Engineer: The target is a CENP-V/GFA domain-containing protein from Letharia: MPPPTTITGGCLCGAIRYELNLGGPSGWPPKTHTCQCTQCRKRSGALLTAWIDTAPSRLLWSSPAVPAKTASPADLPAFAEYSASPGRHRGFCATCGSPLTWRSEGSAGELEVATGSVDGEVLGGEAGAALGRASAGHYWCGNRIEGVTDLEAGRRFEAGEGSGEVGGGGRG

The starting nanobody, numbered sequentially, is: QVQLQESGGGLVQAGGSLRLSCAASGNISSNSIMGWYRQAPGKEREFVAGIHKSRTKYADSVKGRFTISRDNAKNTVYLQMNSLKPEDTAVYYCAAYDPAYKEAYWGQGTQVTVSS

Co-folded model of the target and the binder:
């Protein structure tokens, strides 16, 4: 199968949709990571969260009630952000609560998109394995729940990016 | 089955005010996202204001001048437009998205003309 050139997703209720443009076959698969920091857990309700590492310039957003796609999700009535830490923003659908994005003001060219917001048709196909792999690693493994959130292969980091790498637990 | 009907447009002098109304008929939930969009001649339709429950959002060009509100008992959304400028001249459209049915609705539009 040829690699996808776009990834579609959105919130549960459908008020927020996006297309992630991969920039051609060489952009597949995008880098992904997992996180189990306290903020990710409390914001999502999940023990382990998965993220696609991308850029705002690769996203076009829409809503059924908005006739044109937009580069800025802030133009969508349902899109909201919450800041648990200064300069960091967690985007979500204010209608249904779905987590969608994470961004830092210190890295304006970077954007993380919640992997679980990708459409089920994409996740259920051949692309799902690549999107679920943590090619950029597992973060905040100092918070790991032994035997529960530490079973996947890959590089592990004690805290965020740039923190000390911890021993690998991966098995084939 | 949902129909949206705008009213309240017209001609007004710069600095003046207008209040637009959008009445929804049919089965639209109180959890709907409703809003106002506008389209000036030769331009694309652009977001003006939106409301979901008590949460409101505004385009930067209208913040502080326009106020959106909603009367759920009447299924009606209002747009109070103050300090109007000639650049606010456009056809104003009411729109709604009902997440219970994943359906979007548009009104036919009402003309607002702001003369200098």

Analyst: All structures and binding effects here are predictions and may be mistaken.

Engineer: Does Y97->W + P99->G, in the binder's CDR3, compromise binding?

Analyst: Yes, it is predicted to. Y97 hydrogen-bonds to the backbone of target C13 and lies against G14, A15 and P64, while binder P99 rests on target C13 and T95. The variant has no reliable placement, and this step can't separate the larger ring from the loosened loop.

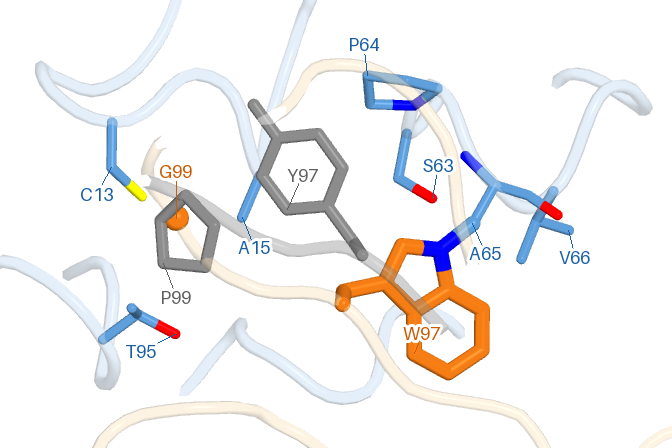
Y97->W + P99->G near target C13, A15, P64 and T95, with old side chains gray, new ones orange and target residues blue. Only one of the repeated predictions is pictured each time, with dashes for its possible hydrogen bonds; the text counts only contacts that most of the models share.

Engineer: What does H52->Y + K102->M do to binding?

Analyst: It weakens predicted binding. In the parent, the best design so far, CDR2's H52 touches target T95 and CDR3's K102 touches target C13. With a bigger ring and a charge removed, the binding mode becomes uncertain. Either mutation could be responsible.

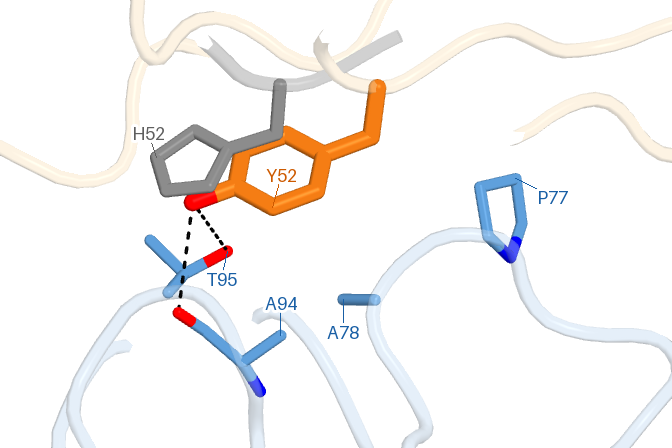
H52->Y near target P77, A78, A94 and T95.

Engineer: Would the binder bind better or worse after H52->Y + R55->Y?

Analyst: Worse, apparently, in the model. These CDR2 residues meet target T95 and A94 respectively, and the double tyrosine finds no dependable fit. Tyrosine at 52 is common to both setbacks involving that position, but isn't tested alone.

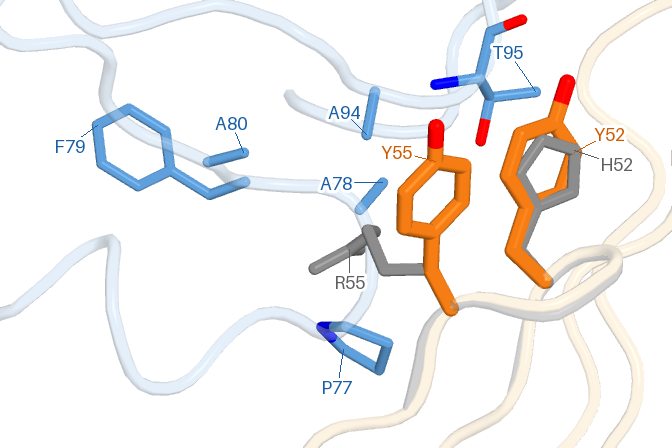
R55->Y + H52->Y laid onto the parent's pose, near target P77, A78, A94 and T95.

Engineer: Does Y97->W alone compromise binding?

Analyst: Yes, the prediction is poorer, again without a trustworthy arrangement. Tryptophan is bulkier and lacks tyrosine's hydroxyl, so it may not suit the site by target C13 and P64.

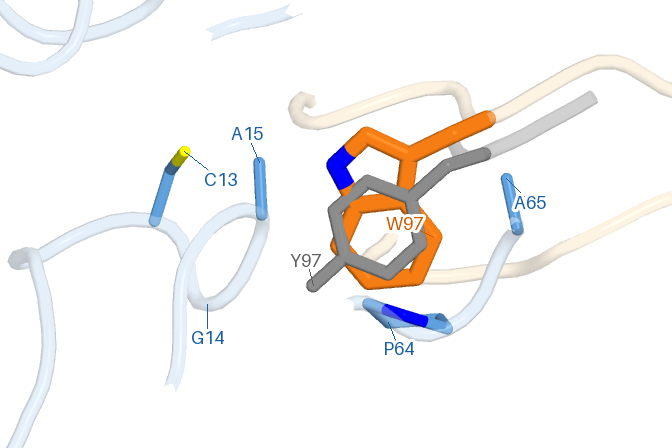
Y97->W near target C13, G14, A15 and P64.

Engineer: What does R55->V do?

Analyst: It lowers expected binding. The complex is no longer clearly defined, and short, branched valine may be unable to reach target A94 as arginine does.

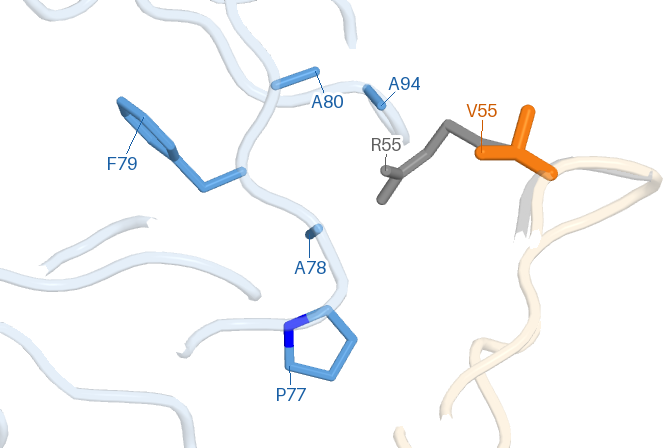
R55->V laid onto the parent's pose, near target A78, A80 and A94.

Engineer: Better or worse after H52->V + K102->R?

Analyst: Better, by prediction, and this becomes the parent. V52 trades histidine's contact with target T95 for nonpolar packing on P77 and A94. R102 stays against target C13 and adds a hydrogen bond to the L12 backbone, which suits arginine's long reach and multiple donors. Binder W106 also picks up target V66. Neither mutation can take sole credit.

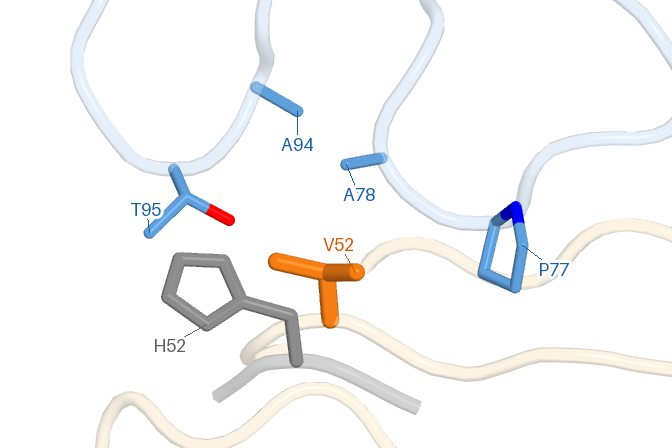
H52->V near target P77, A78, A94 and T95.

Engineer: Does G50->S, in CDR2, compromise binding relative to that parent?

Analyst: Yes, it's computed to. Serine settles against target P77, which glycine only grazes, but binder W106 loses target V66. An added local contact needn't improve the whole interface.

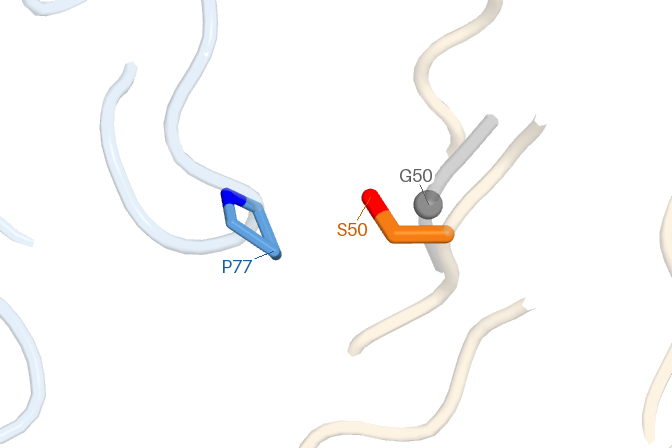
G50->S beside target P77.

Engineer: What does I33->Y, in CDR1, do?

Analyst: It weakens modelled binding. The parent's I33 sits on target P77 and A78; tyrosine keeps P77 but exchanges A78 for A65. Binder R102 loses its packing on target C13 and W106 loses V66, suggesting the ring shifts the binder.

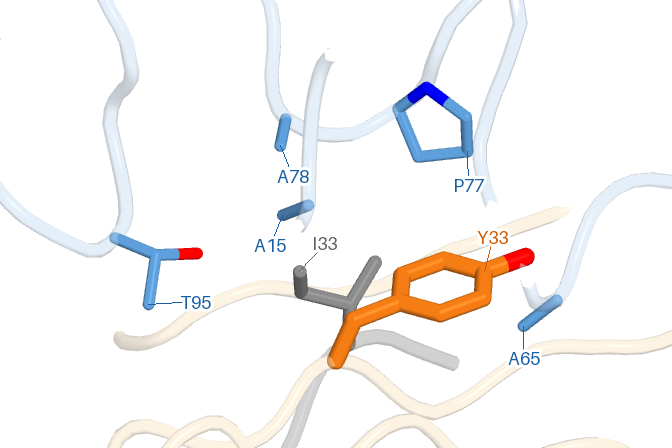
I33->Y near target A65, P77 and A78.

Engineer: Would I33->W bind better or worse?

Analyst: Worse, the prediction says. Tryptophan also meets target A65 and P77. Binder V52 gains target T95 and binder R55 gains target F92, yet W106 again loses V66. The contacts don't clearly explain the decline.

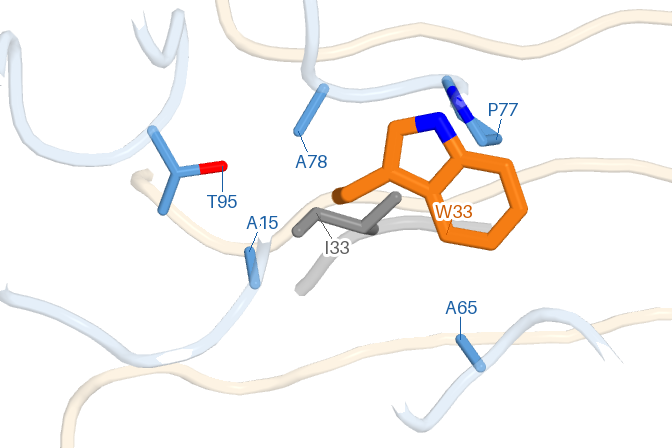
I33->W near target A65, P77 and A78.

Engineer: Does I33->Y + G50->S compromise binding?

Analyst: No, it's a predicted improvement and becomes the parent, although each mutation alone does worse. Y33 now lies against target A15 and P77 and hydrogen-bonds to the P64 backbone, while S50 also meets P77. Serine may help position the ring for that bond. Binder F47 loses target P77 and W106 loses V66, so that V66 contact is evidently dispensable.

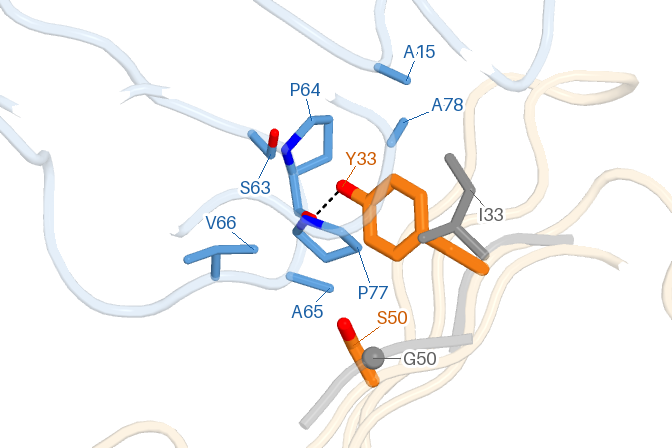
I33->Y + G50->S near target A15, P64 and P77.

Engineer: What does N31->F + A104->E do?

Analyst: It sharply weakens predicted binding, leaving no convincing complex. CDR1's N31 only brushes target T95, whereas CDR3's A104 nestles against target P64 and A65. A charged glutamate could fit badly on that nonpolar surface, but the phenylalanine may matter too.

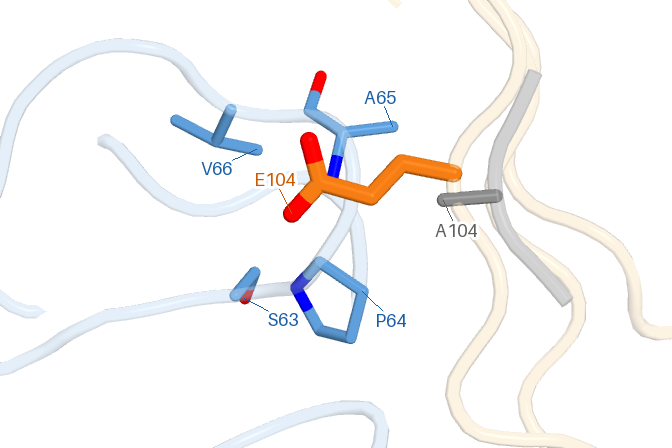
A104->E laid onto the parent's pose, near target P64, A65 and V66.

Engineer: Better or worse after V52->L?

Analyst: Better, as modelled, so leucine is carried forward. In this parent, V52 only skims target P77, A78, A94 and T95. Leucine packs properly against A78 and A94, probably because it reaches farther while staying nonpolar. The gain comes despite binder R55 losing a contact with target A80.

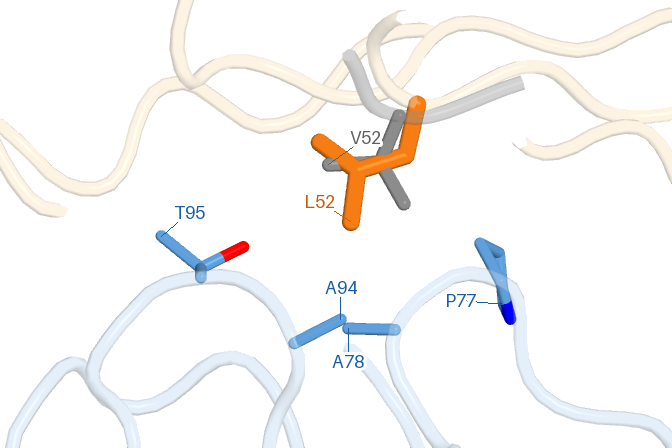
V52->L near target P77, A78, A94 and T95.

Engineer: Does N31->D + Y97->H compromise binding?

Analyst: Yes, severely in the prediction, with no reliable docking. Histidine is shorter than tyrosine and may miss the bond to the target's C13 backbone. Aspartate also brings a charge near target T95, so the cause remains open.

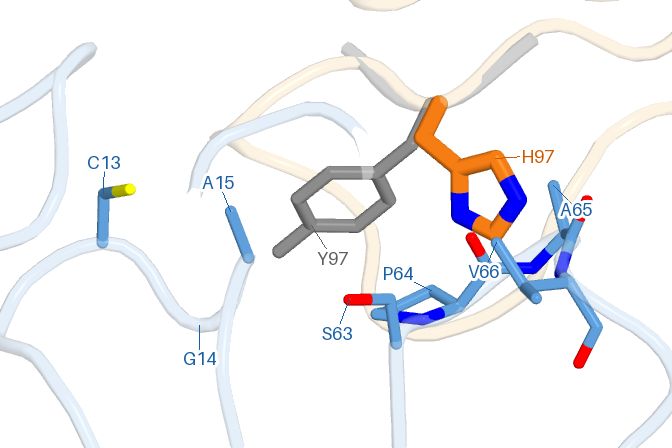
Y97->H laid onto the parent's pose, near target C13, G14, A15 and P64.

Engineer: What does L52->V + R102->V do?

Analyst: It greatly weakens expected binding, and the placement becomes uncertain. Position 52 gives up leucine's favored fit against target A78 and A94. At 102, valine's side chain cannot hydrogen-bond to the target's L12 backbone. Both probably contribute.

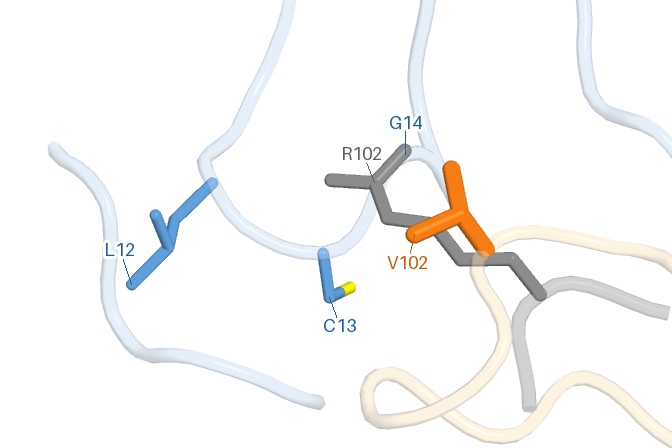
R102->V near target L12, C13 and G14.

Engineer: Would Y33->Q + Y105->F bind better or worse?

Analyst: Much worse, by prediction, without a settled binding mode. Glutamine can hydrogen-bond but has no ring to lay against target A15 and P77. CDR3's Y105 hardly reaches target A65, making position 33 the likelier cause, though that isn't isolated.

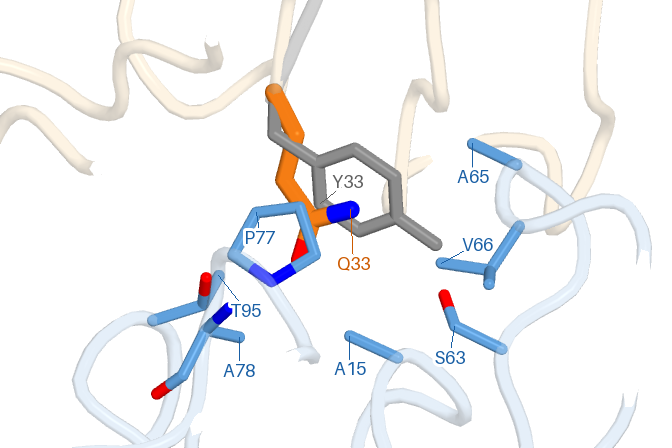
Y33->Q near target A15, P77 and A78.

Engineer: Does Y33->I + R102->M compromise binding?

Analyst: Yes, the computed loss is large. I33 still touches target P77 and M102 still touches target C13, but the hydrogen bonds to the P64 and L12 backbones are gone, as is the A15 contact. Nonpolar packing alone seems a poor substitute.

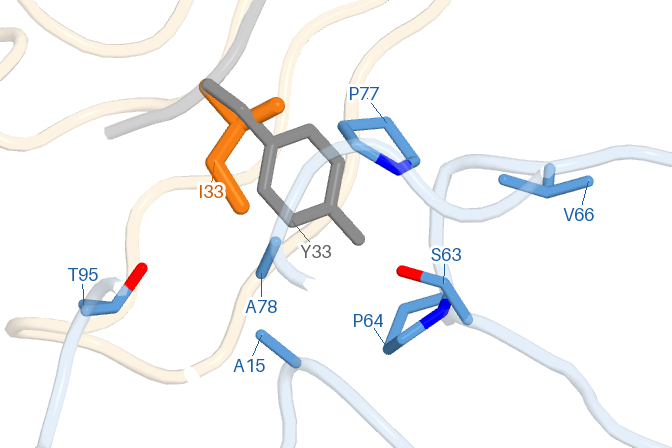
Y33->I near target A15, P64 and P77.

Engineer: What does D98->E, in CDR3, do?

Analyst: Nothing notable; predicted binding holds steady and the parent stays. Neither acid makes a lasting contact with the target. Binder R102 loses its packing on target C13, with little apparent cost.

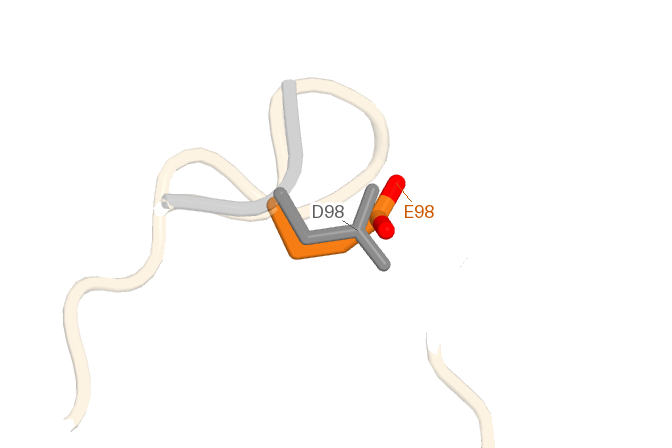
D98->E, with no target residue close enough to be drawn.

Engineer: Which design comes out best overall?

Analyst: The one carrying I33->Y + G50->S + H52->L + K102->R. It is predicted to bind far better than the start, with a confidently modelled interface: QVQLQESGGGLVQAGGSLRLSCAASGNISSNSYMGWYRQAPGKEREFVASILKSRTKYADSVKGRFTISRDNAKNTVYLQMNSLKPEDTAVYYCAAYDPAYREAYWGQGTQVTVSS

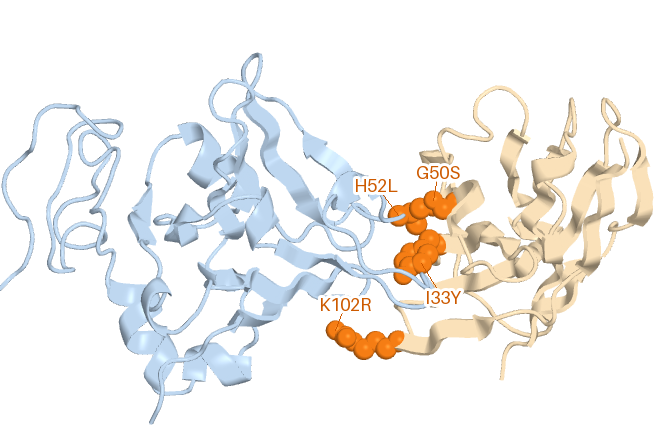
The final complex, with the target pale blue, the binder pale orange and side chains that differ from the start as orange spheres.

Engineer: What does this target want from a binder?

Analyst: The predictions favor close packing on a loop-rich patch of prolines and alanines, anchored by hydrogen bonds to exposed backbone. Binder Y97 and R102 bond to target C13 and L12, and Y33 to target P64, with Y33 favored when paired with S50. Binder K57, never varied, bonds to target A74, L76 and F79.

For packing, they favor leucine at binder position 52, against target A78 and A94, and keeping R55 beside A94. Binder P99 covers target C13 and T95, and the small A104 fits against target P64 and A65. Framework residues Y37, R45 and W106, also untested, cover the target's A65 to P67 stretch, with Y37 bonding to the A65 backbone.

The predictions argue against tryptophan at 33 or 97, valine at 55, and either Y33 or S50 without its partner. More tentatively, since these mutations come in pairs, they disfavor tyrosine at 52, glutamate at 104 and side chains that give up the backbone bonds at 33, 97 or 102.